Substitutions in a minibinder against UPF0311 protein GCM10007304_32570

The target is UPF0311 protein GCM10007304_32570, from Nocardiaceae.

Target sequence: MGVAPLSTTHVTHLSVDVGDPIDLADTPDGARRLVPIVGGRATGAVLSGLVVPGAVDTQIRRTETHTDIDAAYAILTTDGERVYVRNRGIRVASAEDTASLAEGRTVDAARVYFRGFVRLETSVPRLAWMNDRLFVARGERYPTTVEIDVFTVD

Starting minibinder, 82 residues: GDRDREGGEGGRERRERRDREARIEDLDRRLGNLEAMVEVFKKHYKKFKKDPSSKKLLNTLLLIANSYKIELKNFLKQAAKL

The two are predicted to dock like this:
Amino acid sequence: MGVAPLSTTHVTHLSVDVGDPIDLADTPDGARRLVPIVGGRATGAVLSGLVVPGAVDTQIRRTETHTDIDAAYAILTTDGERVYVRNRGIRVASAEDTASLAEGRTVDAARVYFRGFVRLETSVPRLAWMNDRLFVARGERYPTTVEIDVFTVD
Amino acid sequence: GDRDREGGEGGRERRERRDREARIEDLDRRLGNLEAMVEVFKKHYKKFKKDPSSKKLLNTLLLIANSYKIELKNFLKQAAKL
Repeated sequence: MGVAPLSTTHVTHLSVDVGDPIDLADTPDGARRLVPIVGGRATGAVLSGLVVPGAVDTQIRRTETHTDIDAAYAILTTDGERVYVRNRGIRVASAEDTASLAEGRTVDAARVYFRGFVRLETSVPRLAWMNDRLFVARGERYPTTVEIDVFTVD
Repeated sequence: GDRDREGGEGGRERRERRDREARIEDLDRRLGNLEAMVEVFKKHYKKFKKDPSSKKLLNTLLLIANSYKIELKNFLKQAAKL
């Protein structure tokens, strides 16, 4: 008899298209890098549609192995509904793999810890339950995309 | 030692082939995105025809059109690398 595990339910898969990073080097909050979000798709029973381009993932290289991720963007659903996404997380890997990812190369996802806390917010009544839930994400970085599965914490 | 001529040239050719295949797969994915954008656009255009004064529907069409423009530009950039 142990503590019941937290339950999660899959909400959507986000295939986020990213552009060439803009390196800002050392800033007071750390070595900063902006990764443009240039489009993509959401695919899922709960949330499907398009990733609205024009946003940015504001990354901070905290150490040689640790990158902070902070992206805010919108999804336009297939029904024309608008959903705000904020994904704040960490990407942790060896120094070699972290450098490879920064240069846009593929690294085996099993060697990379890429997790985030996600907020989904909307004024749309059928999706308003999202405003009162916590979400988590598992991510994988590829040369031109970030593949993200989003789960509600039940 | 002796450098393996087949291994050296064969290795470069296999890497180049894998790189081209990966670029084609990326283009296939991008084509799928363009197709999805057209379908979403058509859906909302049908609604717009019934309510052409709707600023919300017009804004939705403009968002989709801008997304399409950006995706097409990126498709062409990637295609040029083949």

All structures and binding changes here are computed predictions, not measurements.

Trial 1 is R29K, in helix 1 of the binder. R29 forms a salt bridge with target D17 and a hydrogen bond to target T144. In the prediction, R29K appears detrimental to binding. The variant cannot be placed reliably on the target, so its contacts are unknown. Lysine keeps the positive charge, which suggests that arginine's reach or its broad, hydrogen-bonding guanidinium group matters here. The starting sequence remains the working design.

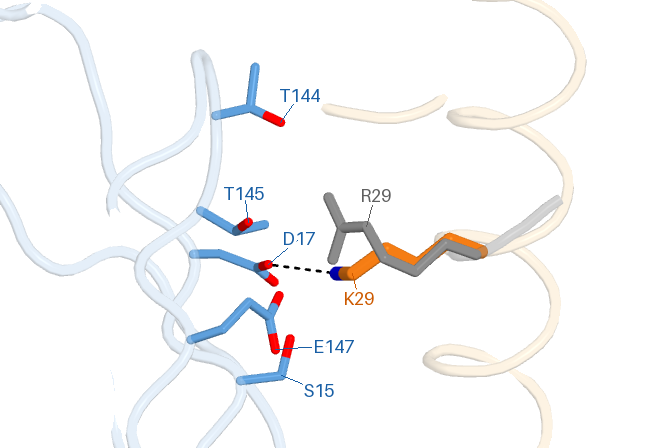
R29K near target D17, T144 and E147, with the old side chain gray, the new one orange and target residues blue. Throughout, dashed lines are the polar contacts of just the one model drawn; some don't hold up in repeat predictions, and the text doesn't count them.

Trial 2 is A36D, in helix 1, where the alanine rests against target R41. Predicted binding to the target after A36D: reduced, tentatively. No dependable pose emerges. An aspartate might be expected to pair with the arginine, but it is costly to strip of water and less favorable in a helix than alanine, and either could outweigh the attraction.

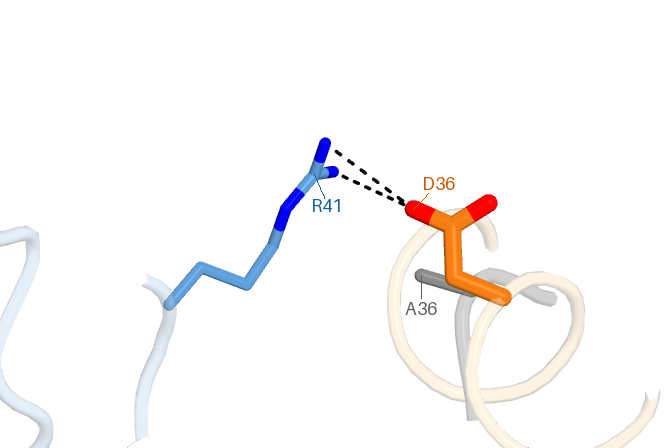
A36D beside target R41.

Trial 3 is R29N, replacing the arginine that engages target D17 and T144. Given R29N, the variant is expected to fall short of the working design in binding the target. Its placement is too uncertain to yield contacts. Asparagine is neutral and much shorter, so loss of the salt bridge is a plausible cause.

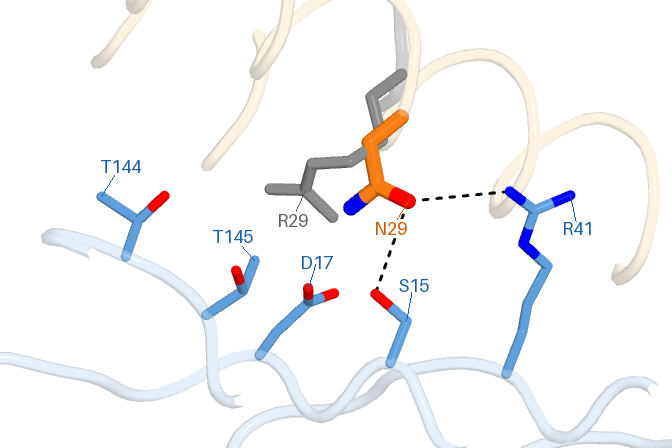
R29N with target S15, D17, R41 and T144.

Trial 4 is N33Y, at a helix 1 asparagine that lies against target R41. As modelled, N33Y appears detrimental to binding. The complex has no trustworthy geometry. The aromatic ring may be too bulky for the space beside target R41, although no clash can be established.

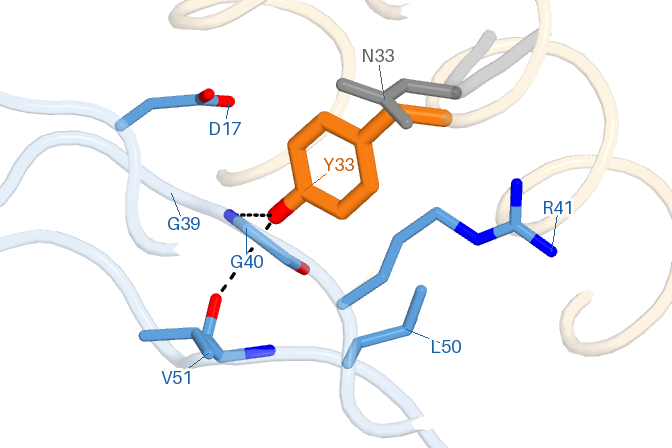
N33Y among target D17, G40, R41 and L50.

Trial 5 is R29Q, again at the binder's link to target D17 and T144. Computed binding to the target after R29Q: reduced, tentatively. The binding mode is unresolved. Glutamine reaches farther than asparagine and can donate hydrogen bonds, but a neutral amide is probably a poor replacement for arginine beside this acidic patch.

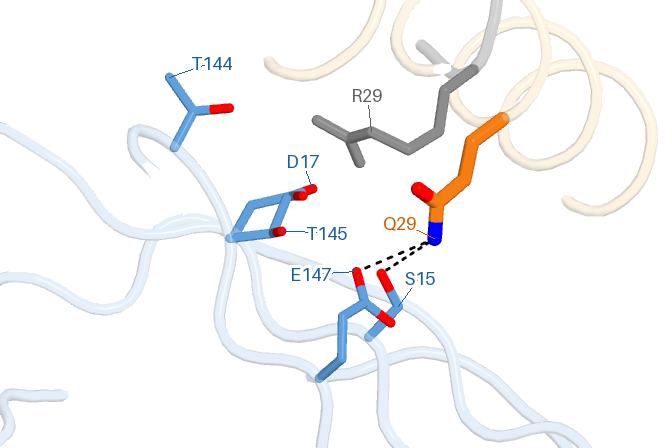
R29Q near target D17, T144 and E147.

Trial 6 is K43R, in helix 1. K43 makes a salt bridge with target D79 and a hydrogen bond to the backbone of target T78. Given K43R, the variant is expected to bind the target less well than the working design. It does not settle into a credible pose. Since the charge is conserved, this target loop may suit lysine's compact tip better than a wide guanidinium.

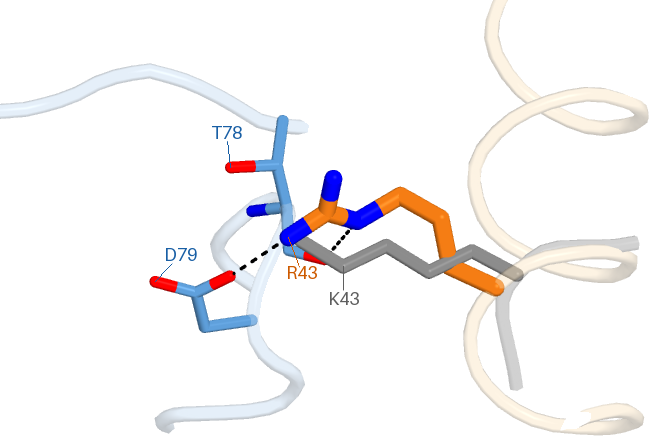
K43R beside target T78 and D79.

Trial 7 is L63H, in helix 2 of the binder, where the leucine contacts target L76. L63H appears detrimental to predicted binding. The variant's position on the target is uncertain. A rigid, polar imidazole is presumably a poorer partner for the target leucine than another aliphatic side chain.

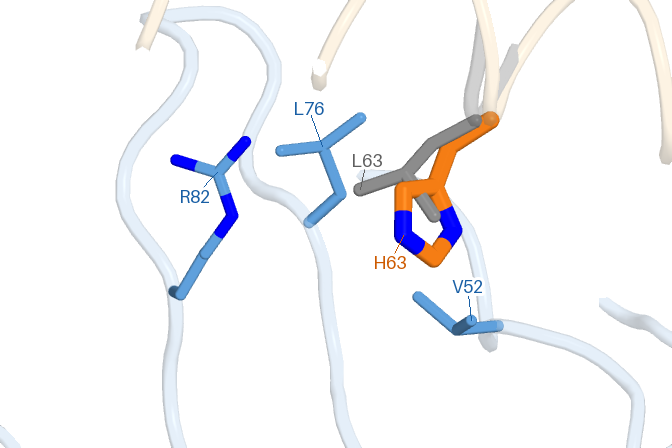
L63H, with the variant laid onto the earlier design's pose, near target V52, L76 and R82.

Trial 8 is L63D, at the same contact with target L76. Modelled binding to the target after L63D: reduced, tentatively. Again there is no reliable complex to inspect. Target R82 is nearby, but any attraction to it seems insufficient to pay for putting a charge against a hydrophobic surface. The working design is still the starting sequence.

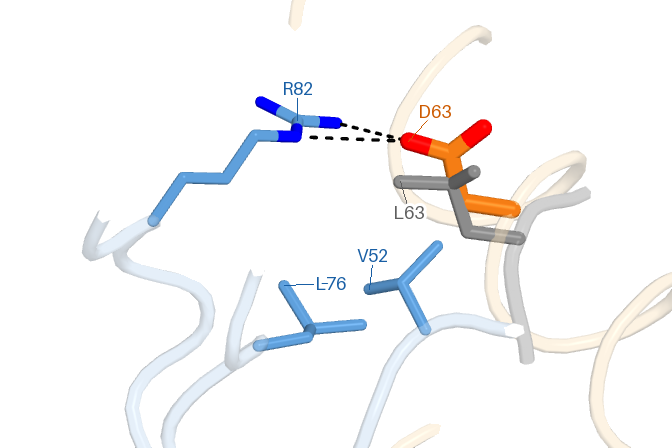
L63D near target V52, L76 and R82.

Trial 9 is V40I, at a helix 1 valine that only grazes target T78. Given V40I, the variant is expected to surpass the working design by a wide margin in binding the target. I40 packs against both L50 and T78 of the target, while binder R29 loses its hydrogen bond to target T144. The extra carbon probably fills a gap and extends the hydrophobic contact while keeping valine's branched shape. V40I is carried into the working design.

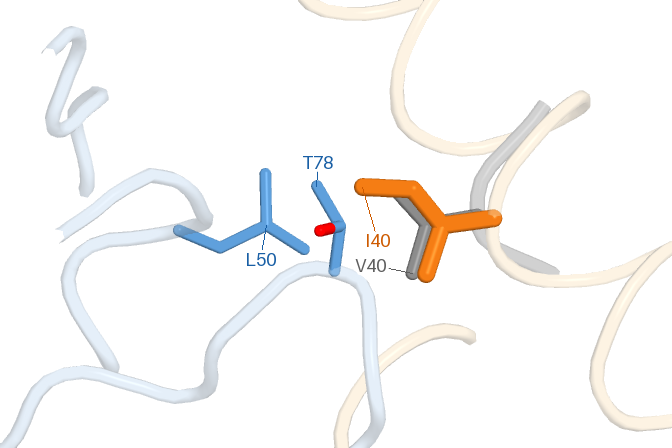
V40I with target L50 and T78.

Trial 10 is R29W. In the working design, R29 retains its salt bridge with target D17. By the prediction, R29W appears detrimental to binding. The tryptophan lies across target S15, D17 and T145, and binder R30 picks up a salt bridge with target D17. Even with that help, a large ring seems to suit this polar surface less well than arginine does.

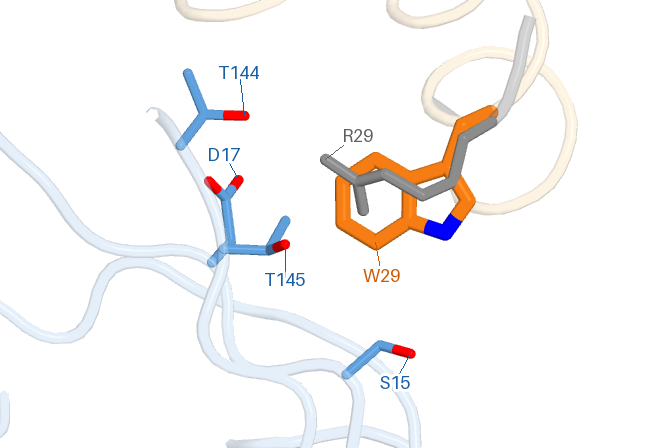
R29W with target S15, D17, T144 and T145.

Trial 11 is I64E, in helix 2, where the isoleucine sits against target L50 and L76. Predicted binding to the target after I64E: reduced, tentatively. E64 keeps only the L76 contact. Helix 1 contacts also change: binder R23 and D26 meet target P143, and D26 hydrogen-bonds to the backbone of target T144, but binder R29 loses its bridge to target D17 and binder H44 its packing against target D79. The likely cost is a carboxylate placed on a leucine patch.

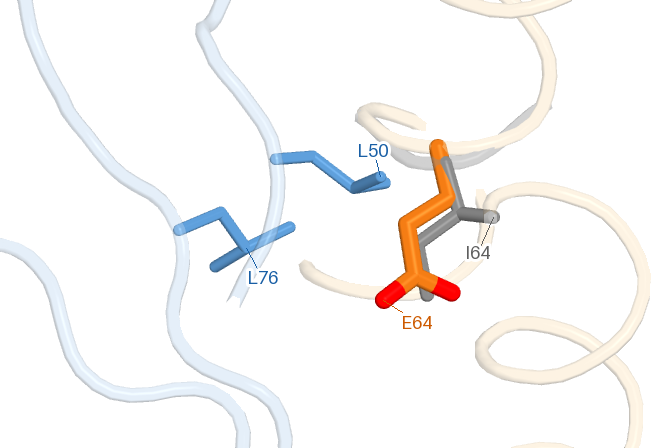
I64E beside target L50 and L76.

Trial 12 is R30S, at a helix 1 arginine in marginal contact with target D17 and T144. Given R30S, the variant is expected to fall short of the working design in binding the target. S30 makes no consistent contact. Binder R29 gains packing against target T145, but binder D26 loses its hydrogen bond to target T144. R30 may contribute more than its light contact suggests, through attraction to target D17 or by steadying its neighbors.

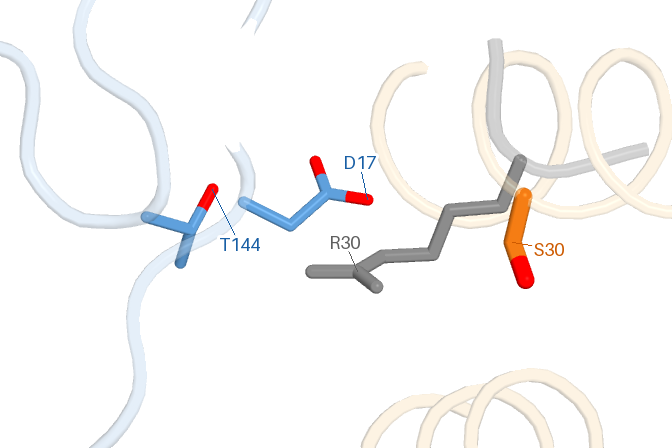
R30S near target D17 and T144.

Trial 13 is N33I, replacing the asparagine that leans on target R41. N33I appears detrimental to computed binding. The isoleucine contacts both G40 and R41 of the target, so the added packing brings no net benefit. Taken with N33Y, this suggests that the site prefers a small polar side chain to a bulkier, more hydrophobic one.

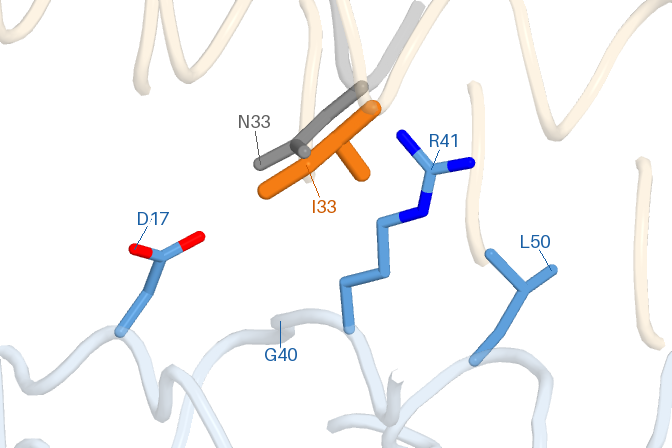
N33I among target D17, G40, R41 and L50.

Trial 14 is L63Q. In the working design, L63 only brushes target V52, L76 and R82. Modelled binding to the target after L63Q: reduced, tentatively. Q63 packs against target V52 and L76 and hydrogen-bonds to target R82, which loses its bond to binder N59. One hydrogen bond is thus traded for another. As with histidine and aspartate, the penalty may come from putting a polar group beside nonpolar target residues.

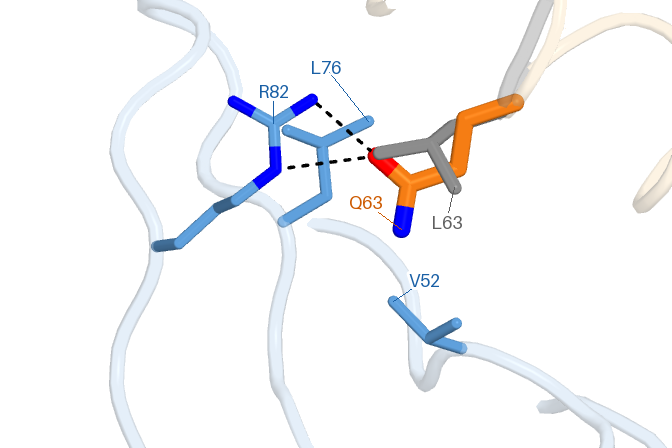
L63Q with target V52, L76 and R82.

Trial 15 is R29A, which cuts the side chain paired with target D17 back to a methyl group. Given R29A, the variant is expected to fall far short of the working design in binding the target. A29 has no lasting contact with the target, and the hydrogen bond from binder D26 to target T144 also disappears. Losing both links, with no packing in exchange, probably loosens this part of helix 1.

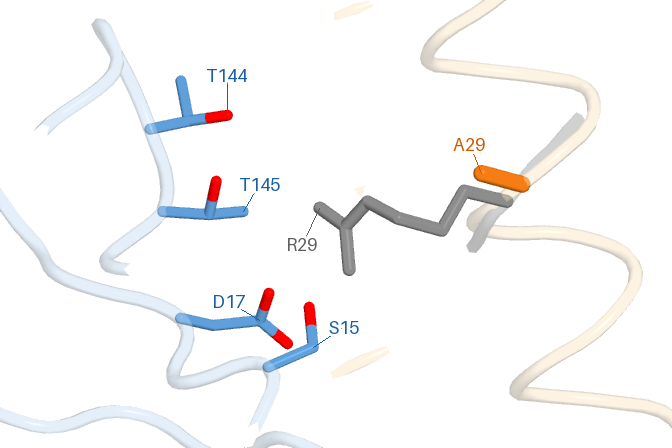
R29A near target S15, D17, T144 and T145.

Trial 16 is H44F, in helix 1. H44 hydrogen-bonds to the backbone of target T78 and rests against target D79. In the prediction, H44F appears strongly detrimental to binding. F44 touches target D79 and G80, but a phenyl ring has no nitrogen with which to keep the backbone bond. The size of the drop suggests that this bond is an important anchor on the target loop.

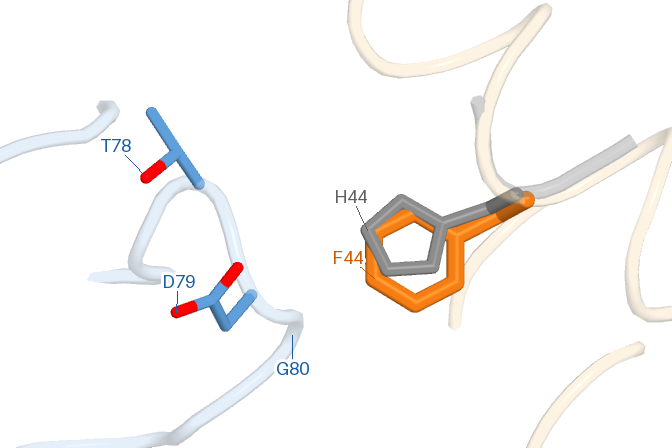
H44F beside target T78, D79 and G80.

Trial 17 is N74D, at a helix 2 asparagine in slight contact with target V38. Predicted binding to the target after N74D: greatly improved, tentatively. D74 packs against target V38, and binder A22 and R23 gain contacts with target T106 and P143, respectively. Binder R29 exchanges target D17 for target E147 as its salt-bridge partner. Target R82 loses both the nearby like charge of binder K56 and its hydrogen bond with binder N59, while binder R15 comes close to the like charge of target R105. The local contact does not explain so large a gain, which may reflect a wider reseating of the binder. N74D joins V40I in the working design.

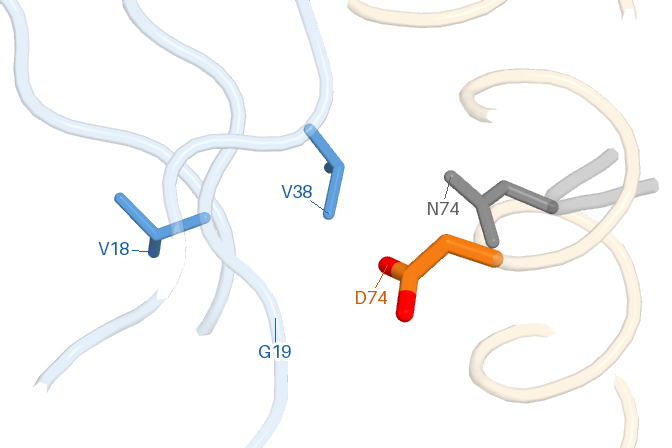
N74D near target V18, G19 and V38.

Trial 18 is R29I, with the arginine now paired with target E147. Given R29I, the variant is expected to roughly equal the working design in binding the target. I29 only skims target S15 and E147. Binder K77 gains a salt bridge with target D20, binder R15 is no longer close to target R105, and binder A22 loses target T106. These shifts may offset the lost bridge, or the interface may depend less on R29 once D74 is present. The substitution is not carried forward.

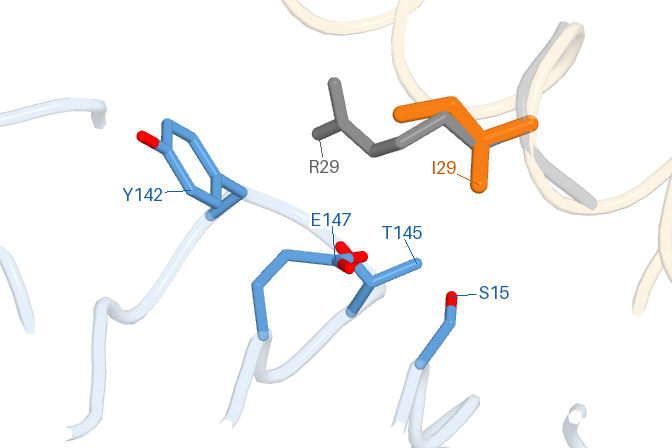
R29I with target S15, Y142, T145 and E147.

Trial 19 is E71S, in helix 2. E71 contacts target D17 and G39 and hydrogen-bonds to the backbone of target G40, with its carboxylate close to that of D17. As modelled, E71S appears beneficial to binding. S71 hydrogen-bonds to the backbone of target V38, and binder R15 no longer sits near target R105. The likely reason is relief of charge repulsion by a small neutral residue that can still bond to the target strand. E71S is kept.

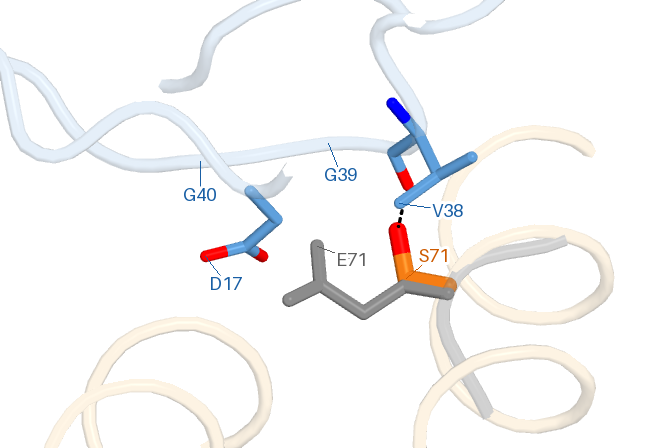
E71S among target D17, V38, G39 and G40.

The best design overall carries V40I, E71S and N74D. It is predicted to bind far better than the starting design, and its interface is modelled with confidence.

Final sequence: GDRDREGGEGGRERRERRDREARIEDLDRRLGNLEAMVEIFKKHYKKFKKDPSSKKLLNTLLLIANSYKISLKDFLKQAAKL

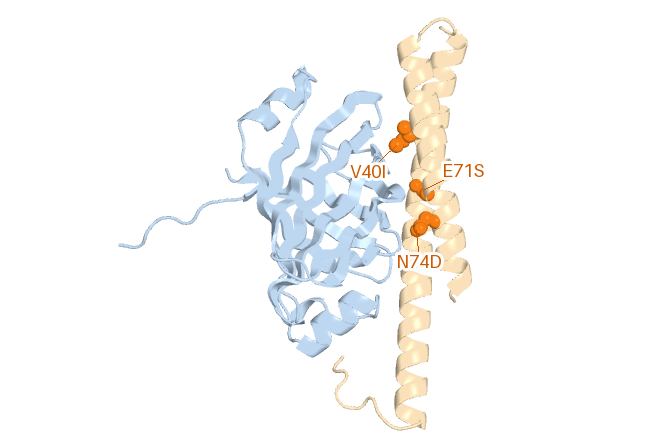
The whole final complex, with the target pale blue, the binder pale orange and the side chains of binder I40, S71 and D74 as orange spheres.

The predictions favor a binder that covers the target's nonpolar patch with hydrophobic side chains from both helices. Binder M37, L63 and I64 cover target L50 and L76, binder I40 meets target G49 and T78, and binder I70 lies on target V38 and P53, with binder S67 also against P53. Isoleucine is much preferred to valine at binder position 40, and polar or charged replacements at 63 and 64 are best avoided.

Around that patch, the predictions favor specific polar partners. The target's T78 and D79 loop suits lysine at binder position 43 and a hydrogen-bonding histidine at 44, over arginine and phenylalanine respectively. Target R41 suits the compact binder residues N33 and A36, with N33 also hydrogen-bonding to target S15 and D17. Hydrophobic bulk at 33 and aspartate at 36 are disfavored. Binder D26 hydrogen-bonds to target T144 and T145, while binder R29 and R30 pair with target E147 and D17. Arginine is the safest choice at binder position 29, although isoleucine does about as well in a design carrying D74.

Farther along helix 2, the predictions favor aspartate over asparagine at binder position 74, and serine at 71 over a glutamate that brings negative charge close to target D17. Binder K77, Q78 and K81 complete the modelled interface by offering positive charges and a hydrogen bond to target D20, though no substitution tests them.